# Design review of an antibody Fv against a Burkholderiales excisionase

The site on this Burkholderiales excisionase posed a problem of mixed chemistry. Acidic and basic side chains lay among aromatic rings, prolines and exposed loop backbone, so a binder had to cover nonpolar surface while finding partners for the polar groups it shielded from water.

Target sequence: MSKRVKLLDWAERHFDPVPSLWTLRRLVRDGKIEPKPVKVGKCYYVQEDARPIDHNQRQTLLDRVRARKAA

Starting Fv: VH: EVQLVESGGGLVQPGGSLRLSCAASGFTFSTYKMHWVRQAPGKGLEWVSAINSSGSRTYYADSVKGRFTISRDNSKNTLYLQMNSLRAEDTAVYYCARELQFGNILPGGLDVWGQGTLVTVSS VL: DIQMTQSPSSLSASVGDRVTITCQASQDVYKNLNWYQQKPGKAPKLLIYDATTLHTGVPSRFSGSGSGTDFTFTISSLQPEDIATYYCQQGFSRLWTFGQGTKVEIK

A model of the two together, with the target as the first chain:
Amino acid sequence: MSKRVKLLDWAERHFDPVPSLWTLRRLVRDGKIEPKPVKVGKCYYVQEDARPIDHNQRQTLLDRVRARKAA
Amino acid sequence: EVQLVESGGGLVQPGGSLRLSCAASGFTFSTYKMHWVRQAPGKGLEWVSAINSSGSRTYYADSVKGRFTISRDNSKNTLYLQMNSLRAEDTAVYYCARELQFGNILPGGLDVWGQGTLVTVSS
Amino acid sequence: DIQMTQSPSSLSASVGDRVTITCQASQDVYKNLNWYQQKPGKAPKLLIYDATTLHTGVPSRFSGSGSGTDFTFTISSLQPEDIATYYCQQGFSRLWTFGQGTKVEIK
């Protein structure tokens, strides 16, 4: 089920502390949330299973941890 | 060393109150979401409550909502659980636990647990 | 609440056996599923998060798979130190829930 929620509601599940709405909108514009959020009117809507991504490594945070072996 | 140490457990009568504490050390406590999880003797794990890093958002299992209050004091690196109107079914070992995170990103899971403190609710 | 049902409730296996535990969610939790190990008298230990990712320091004989509602935890070759109770836990909703646990014993 591909349910969408408002950007801030999504962010509360994925960040602590939660970035400001201005910062979250910048993350959307910069393509740092995958799948890409959809703009409806003035609001962004995000799939419930969307993940923040790290552009420098082109992977999710979790993928980065998997690639880095524990010492 | 990352460490969580619970205290404040004991014997209490039904209807009584008890406050649990969890002292954190070895990490930046103020940036982590924290949880309470309990385990009745011989039973499985039951999630109880969670609090975000600032303390501005709290969450409770239906079984404790209205009776228990989670809180934190980031200046003292301490998590609390105020338990009121205690019942026999609240008898359990209570664990505090830290939610895994990388920076401010929350991948899920509880990566650090305390040793637990026993709460017994009995007449 | 999202209910988590583990199967089996207990099992006995020999050292070296492949052990499989399943976990079923009452609704879609996507990949928000964690596995924990708890030895008698000890606090639980995180083994796997995000359904498939091994936590730091966890031996590679442990693995997880699945998404949505059906998840599997596997020990590829059971060792004596793996005697424990294993729990799945969904972390999708604001109200986290655990499975009832699976006790693993050596024959």

All structures and outcomes were computed rather than measured, so each statement about binding is a prediction from a modeled interface. Numbering runs sequentially along each chain, not by an antibody scheme. Binder residues are marked heavy or light, and unmarked residues belong to the target.

At the start, heavy CDR3 lay along His14 to Pro17, heavy CDR2 met Glu12 and Asp16, and the light chain reached Glu48, Asp49 and Arg51. Each candidate was made from and compared with the reference, the best design up to that point.

Candidate 1. Tryptophan went in place of heavy Phe102, which had rested on Val65, and arginine in place of light Tyr30, which had lain against Glu48 and Asp49 and hydrogen-bonded to Glu48. The predicted effect was to lower affinity sharply. No reliable pose emerged to explain why, although arginine would seem to complement those acids. The starting design remained the reference.

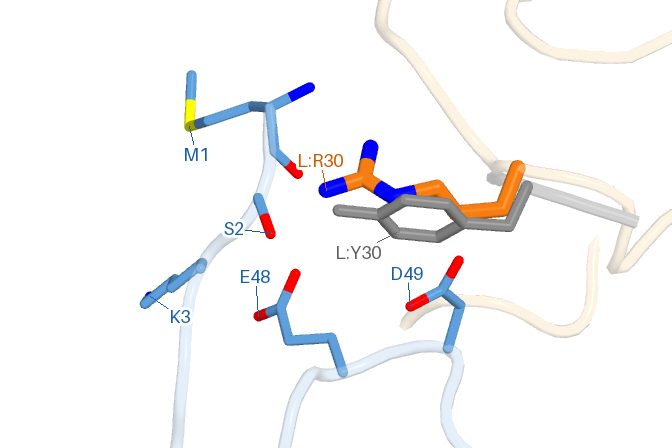
Arginine in place of light Tyr30, overlaid on the reference pose near Lys3, Glu48 and Asp49, with the old side chain gray, the new one orange and target residues blue. The close-ups each come from a single predicted structure, whose polar contacts are dashed; the description keeps to bonds found in a majority of the models.

Candidate 2. Valine was tried in place of both heavy Phe102 and light Tyr30, the rings that had met Val65 and the Glu48–Asp49 pair, respectively. These changes severely compromised predicted affinity and were dropped. The binder could not be placed with confidence. Short, branched valine may have lacked the reach of either ring.

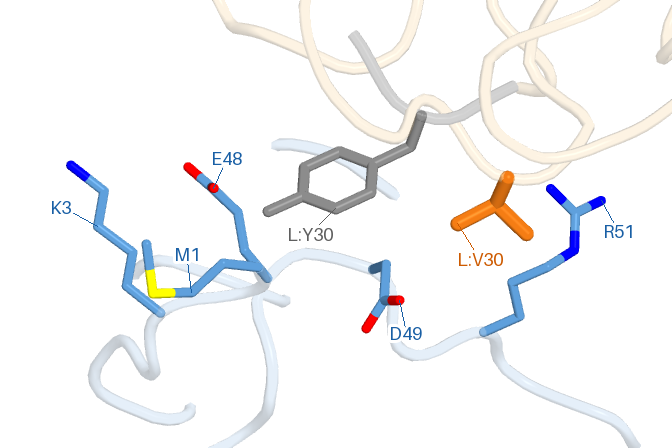
Valine in place of light Tyr30, near Glu48, Asp49 and Arg51.

Candidate 3. Arginine went in place of heavy Asn52, which had only grazed Asp16, and tyrosine in place of heavy Ile105, which had touched Phe15, Pro52 and Leu61. The variant gained predicted affinity and became the reference. The arginine lay against Asp16, formed a salt bridge with it and hydrogen-bonded to the backbone of Glu12 and Phe15. The tyrosine covered His14, Phe15 and Pro52 and hydrogen-bonded to Arg51. The added polar pairing probably helped, though the contributions could not be separated.

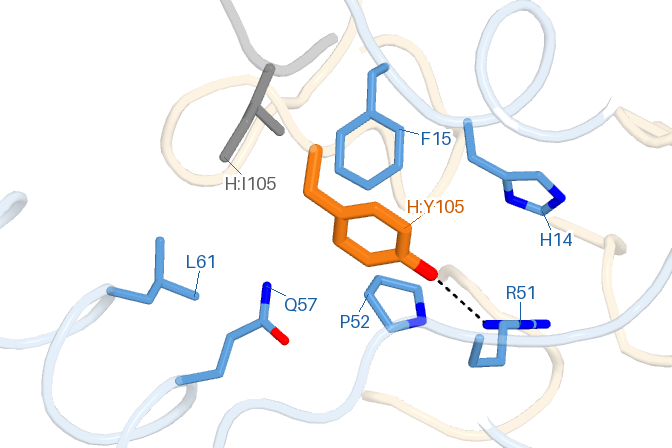
Tyrosine in place of heavy Ile105, near His14, Phe15, Arg51 and Pro52.

Candidate 4. Glycine went in place of heavy Arg52, the partner of Glu12, Phe15 and Asp16, and isoleucine in place of heavy Tyr105, which had met His14, Phe15, Arg51 and Pro52. Together they greatly lowered modeled affinity, and neither was kept. Glycine scarcely reached Asp16, isoleucine held only Phe15 and Pro52, and heavy Arg57 settled against Glu12. The loss plausibly reflected the polar bonds given up across the pair.

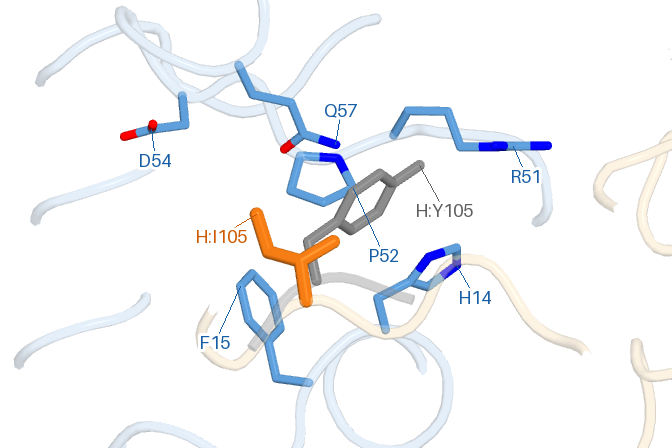
Isoleucine in place of heavy Tyr105, near His14, Phe15, Arg51 and Pro52.

Candidate 5. Alanine went in place of heavy Gly103, which had no lasting target contact, and leucine in place of light Tyr30, which in this reference touched Ser2 as well as Glu48 and Asp49. The changes badly compromised predicted affinity and were discarded. With no dependable pose, the cause stayed open: alanine may have restricted the loop's backbone, and leucine lacked a hydroxyl for Glu48.

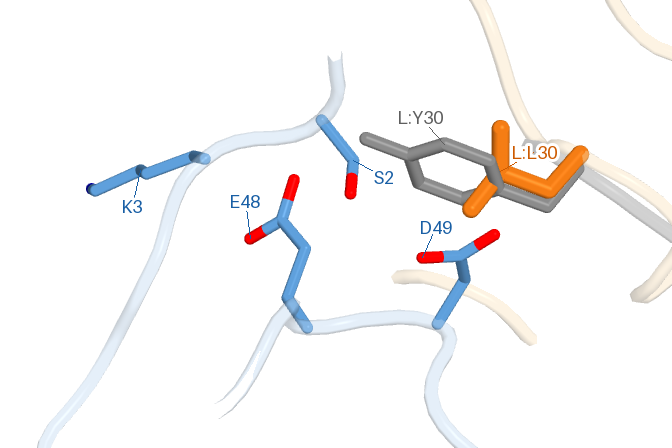
Leucine in place of light Tyr30, overlaid on the reference pose near Ser2, Glu48 and Asp49.

Candidate 6. Arginine was put in place of both heavy Tyr105 and heavy Leu106. The tyrosine had engaged His14, Phe15, Arg51 and Pro52, while the leucine had lain across His14, Phe15 and Asp16, bonding backbone to backbone with His14. The variant lost much of its computed affinity and was set aside. In a shifted pose, heavy Arg105 touched Pro52 and formed a salt bridge with Asp54, while heavy Arg106 kept only the backbone bond. The new charge pair apparently could not repay the packing lost around His14 and Phe15.

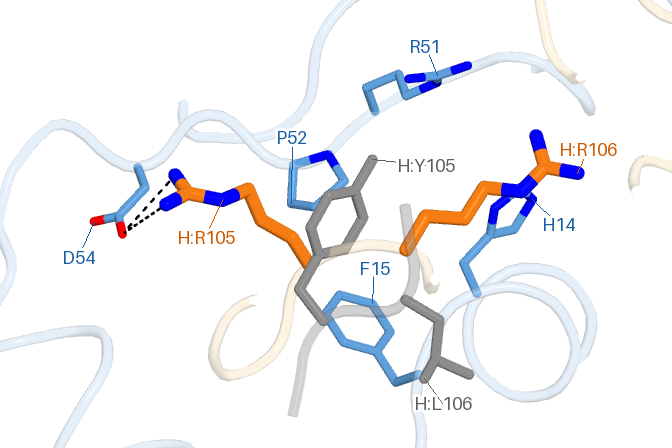
Arginine in place of heavy Tyr105 and heavy Leu106, near His14, Phe15, Pro52 and Asp54, with the old binder overlaid on the new pose.

Candidate 7. Aspartate went in place of heavy Tyr105, the ring against His14, Phe15 and Pro52, and arginine in place of light Tyr30, the ring against Ser2, Glu48 and Asp49. The result was far lower predicted affinity, and the reference stood. The modeled placement was uncertain, but either new charge may have been costly to remove from water.

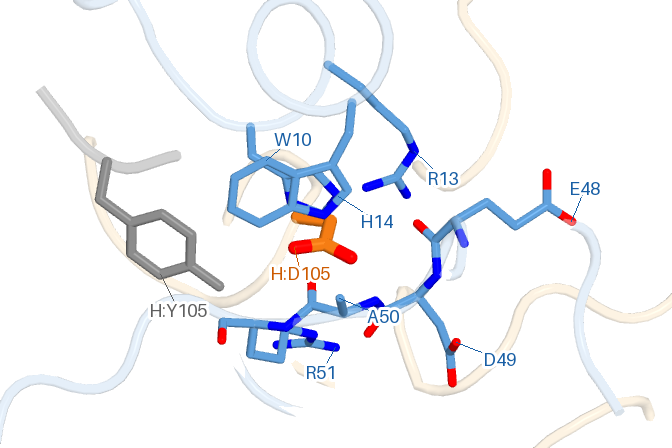
Aspartate in place of heavy Tyr105, overlaid on the reference pose near Arg13, His14 and Arg51.

Candidate 8. Glutamate in place of heavy Gly103, which had no steady partner, accompanied arginine in place of light Tyr30, the hydrogen-bond partner of Glu48. This pair severely compromised expected affinity and was not retained. No trustworthy pose was found. Arginine at light position 30 had now fared poorly with three different companions, suggesting that neighboring acids were not reason enough to put a positive charge there.

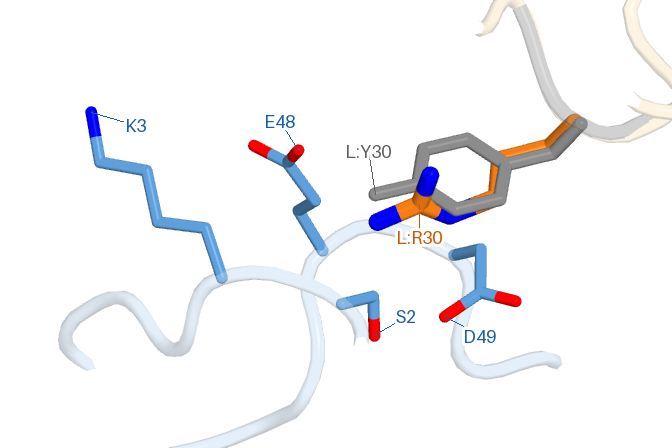
Arginine in place of light Tyr30, overlaid on the reference pose near Ser2, Lys3, Glu48 and Asp49.

Candidate 9. Leucine went in place of heavy Ser53, whose backbone and hydroxyl had hydrogen-bonded to Asp16, and alanine in place of light Tyr30, which had covered Ser2, Glu48 and Asp49. The variant suffered a large predicted loss of affinity and was dropped. Its pose was unresolved. Each change removed a hydroxyl that had served a target carboxylate, which offered one possible explanation.

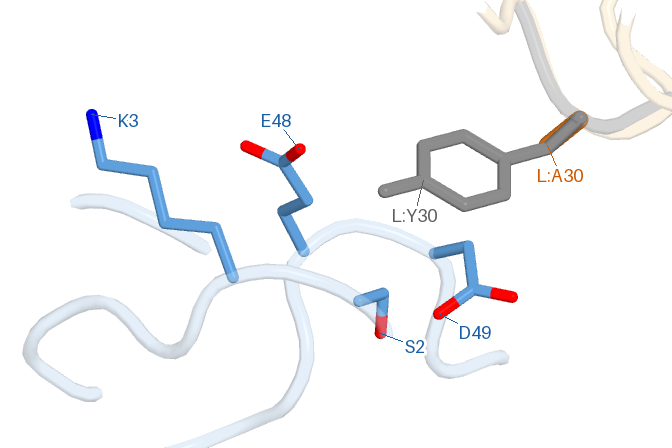
Alanine in place of light Tyr30, overlaid on the reference pose near Ser2, Glu48 and Asp49.

Candidate 10. Leucine went in place of heavy Lys33, which had only brushed Asp16, and lysine in place of heavy Pro107, which had no persistent contact in this reference. The effect was to raise predicted affinity, and both changes were carried forward. The pose moved, the leucine packed against Asp16, and heavy Tyr105 added contact with His55. The new lysine sat near Arg51, a normally unfavorable meeting of like charges. Better packing or a loop freed from proline's constraint may have outweighed that repulsion.

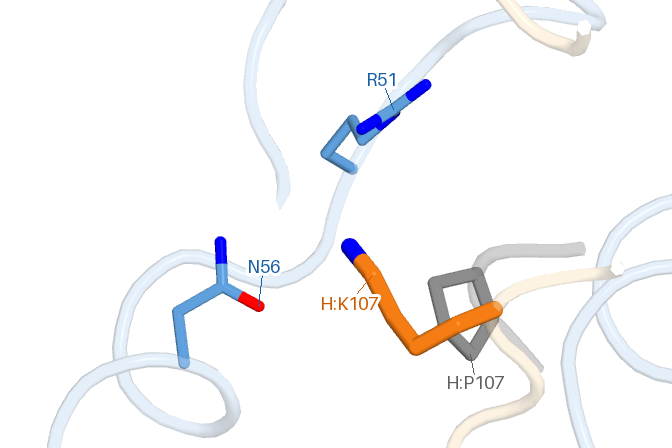
Lysine in place of heavy Pro107, near Arg51 and Asn56.

Candidate 11. Glutamate went in place of heavy Arg52, the salt-bridge partner of Asp16, and aspartate in place of heavy Leu106, which had spanned His14 to Asp16. The changes greatly compromised modeled affinity, leaving candidate 10 as the reference. No credible pose was obtained. Both acids would have faced Asp16 in the earlier arrangement, making repulsion a plausible cause.

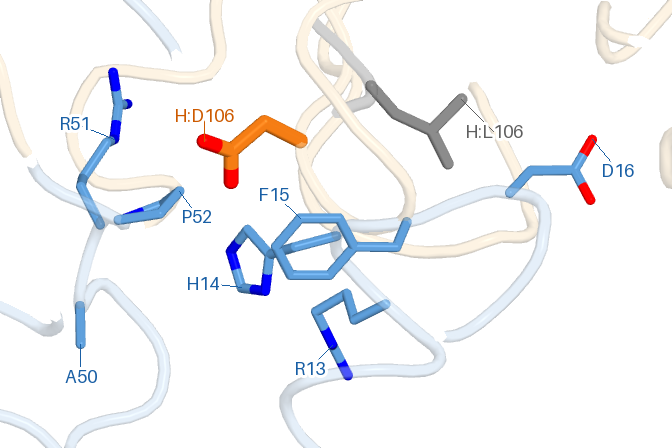
Aspartate in place of heavy Leu106, overlaid on the reference pose near His14, Phe15 and Asp16.

Candidate 12. Tyrosine went in place of heavy Leu106, which had rested on His14, Phe15 and Asp16, and aspartate in place of light Tyr30, which had met Glu48 and Asp49. The variant lost a great deal of predicted affinity and was discarded. Its contacts could not be assigned reliably. The larger ring may have crowded the leucine's site, or the aspartate may have been repelled by the acidic pair.

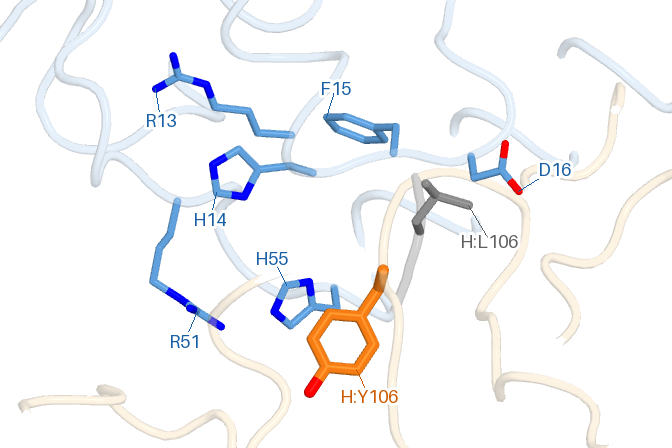
Tyrosine in place of heavy Leu106, near His14, Phe15 and Asp16.

Candidate 13. Isoleucine went in place of heavy Tyr105, by then against His14, Phe15, Pro52 and His55, and serine in place of light Gly91, which had no stable target contact. Together they raised computed affinity, and this became the reference. The isoleucine touched Phe15, Pro52 and Asp54, while the serine found no steady partner. Elsewhere, heavy Phe102 met Gln57, light Asn32 hydrogen-bonded to Arg51, and heavy Lys107 no longer sat close to Arg51. The benefit may therefore have come through neighboring residues settling differently. Unlike in candidate 4, isoleucine returned with heavy Arg52 intact and the changes of candidate 10 present.

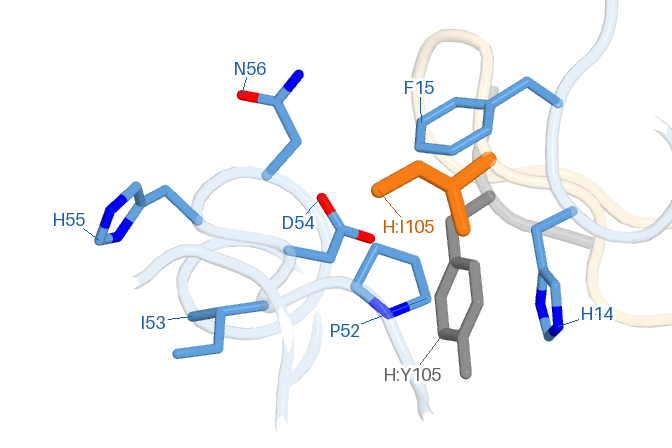
Isoleucine in place of heavy Tyr105, near Phe15, Pro52, Asp54 and His55.

Candidate 14. Arginine went in place of heavy Ser53, a hydrogen-bond donor to Asp16, and phenylalanine in place of heavy Ile105, which had touched Phe15, Pro52 and Asp54. The changes sharply compromised predicted affinity and were not kept. The arginine gained a salt bridge to Asp16 and contact with Pro17, and the phenylalanine retained the isoleucine's partners. However, heavy Asn104 lost its contact with Phe15 and its bond to the Pro17 backbone, heavy Phe102 left Gln57, and heavy Lys107 again approached Arg51. The added bulk seemed to have disturbed heavy CDR3.

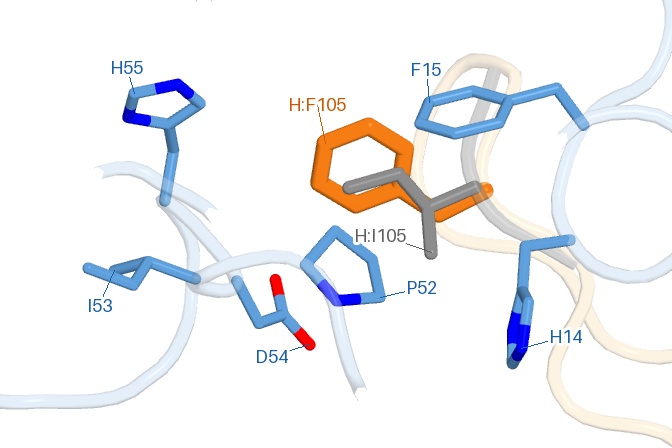
Phenylalanine in place of heavy Ile105, near Phe15, Pro52 and Asp54.

Candidate 15. Phenylalanine went in place of heavy Ser53, which had bonded to Asp16, and tyrosine in place of light Asp50, which had formed a salt bridge with Arg51. The variant lost predicted affinity, and the reference stood. The phenylalanine lay on Asp16 and Pro17 with the backbone bond preserved, and the tyrosine leaned on Arg51. Heavy Lys107 gained a salt bridge with Asp54, but light Asn32 released Arg51 and heavy Phe102 left Gln57. Ring packing was probably a poor exchange for polar bonds to charged groups.

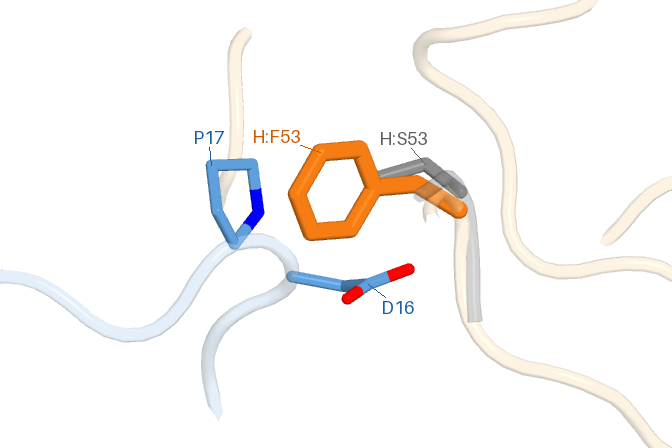
Phenylalanine in place of heavy Ser53, near Asp16 and Pro17.

Candidate 16. Tyrosine went in place of heavy Phe102, which had rested on Gln57, and methionine in place of light Tyr30, which had engaged Ser2, Glu48 and Asp49. The effect was to lower modeled affinity, so both were dropped. The new tyrosine only skimmed Thr60. Methionine still covered Glu48 and Asp49 but lacked the hydrogen bond and the Ser2 contact. Thinner contact at either position could have explained the decline.

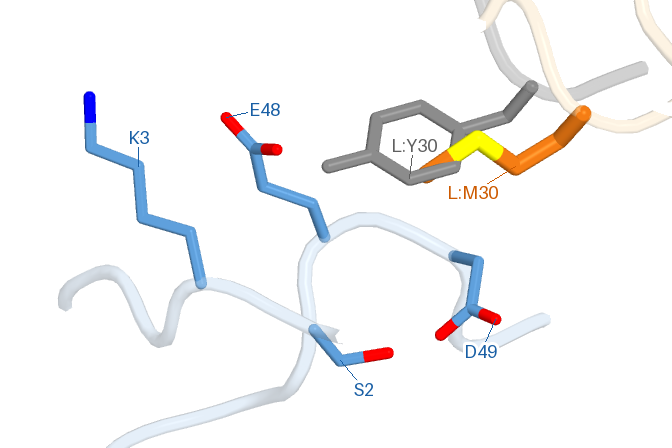
Methionine in place of light Tyr30, near Ser2, Glu48 and Asp49.

Candidate 17. Methionine went in place of heavy Phe102, the neighbor of Gln57, and threonine in place of heavy Asn104, which had touched Phe15 and bonded to the backbone of Asp16 and Pro17. The changes spared predicted affinity, leaving it about the same, and the reference was retained. Methionine made no lasting contact, and heavy Ile105 lost touch with Asp54. Threonine kept the backbone bond to Asp16 and packed against Asp16 and Pro17, which may have offset the losses.

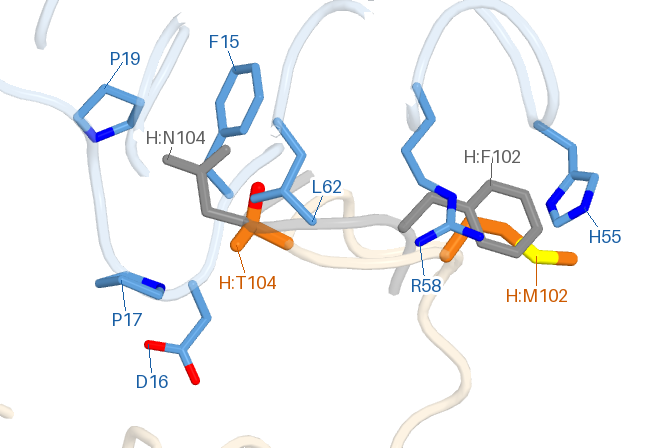
Threonine in place of heavy Asn104 and methionine in place of heavy Phe102, shown with Phe15, Asp16, Pro17 and Arg58.

Candidate 13 was the best design overall, with far better predicted binding than the start. It carried leucine in place of heavy Lys33, arginine in place of heavy Asn52, lysine in place of heavy Pro107 and serine in place of light Gly91, and its interface was modeled with confidence.

Final Fv: VH: EVQLVESGGGLVQPGGSLRLSCAASGFTFSTYLMHWVRQAPGKGLEWVSAIRSSGSRTYYADSVKGRFTISRDNSKNTLYLQMNSLRAEDTAVYYCARELQFGNILKGGLDVWGQGTLVTVSS VL: DIQMTQSPSSLSASVGDRVTITCQASQDVYKNLNWYQQKPGKAPKLLIYDATTLHTGVPSRFSGSGSGTDFTFTISSLQPEDIATYYCQQSFSRLWTFGQGTKVEIK

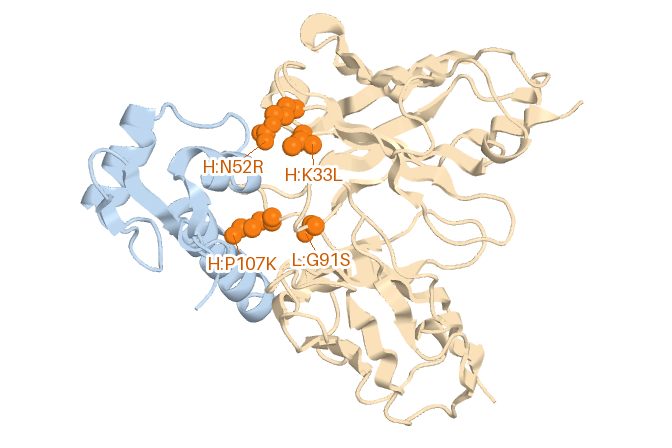
The whole final complex, with the target pale blue, the binder pale orange and the side chains that differ from the start as orange spheres.

Because the changes came in pairs, preferences at single positions remained inferences. The predictions favored a binder centered on His14 to Pro17, held by backbone hydrogen bonds from heavy positions 104 and 106. Around Asp16 they favored arginine at heavy 52, a small hydroxyl side chain at heavy 53 and leucine at heavy 33. Phe15 and its neighbors suited uncharged packing, with leucine at heavy 106 and isoleucine or, depending on context, tyrosine at heavy 105. On the light chain, they favored tyrosine at position 30 against Glu48 and Asp49, with light Asn32 and light Asp50 as polar partners for Arg51. The side chains at heavy 102 and 104 showed some latitude.

The predictions disfavored designs with charges at heavy 105 or 106, glycine or an acid at heavy 52, bulk at heavy 53, or any tested replacement of light Tyr30. They also disfavored new salt bridges that came at the expense of existing packing and hydrogen bonds.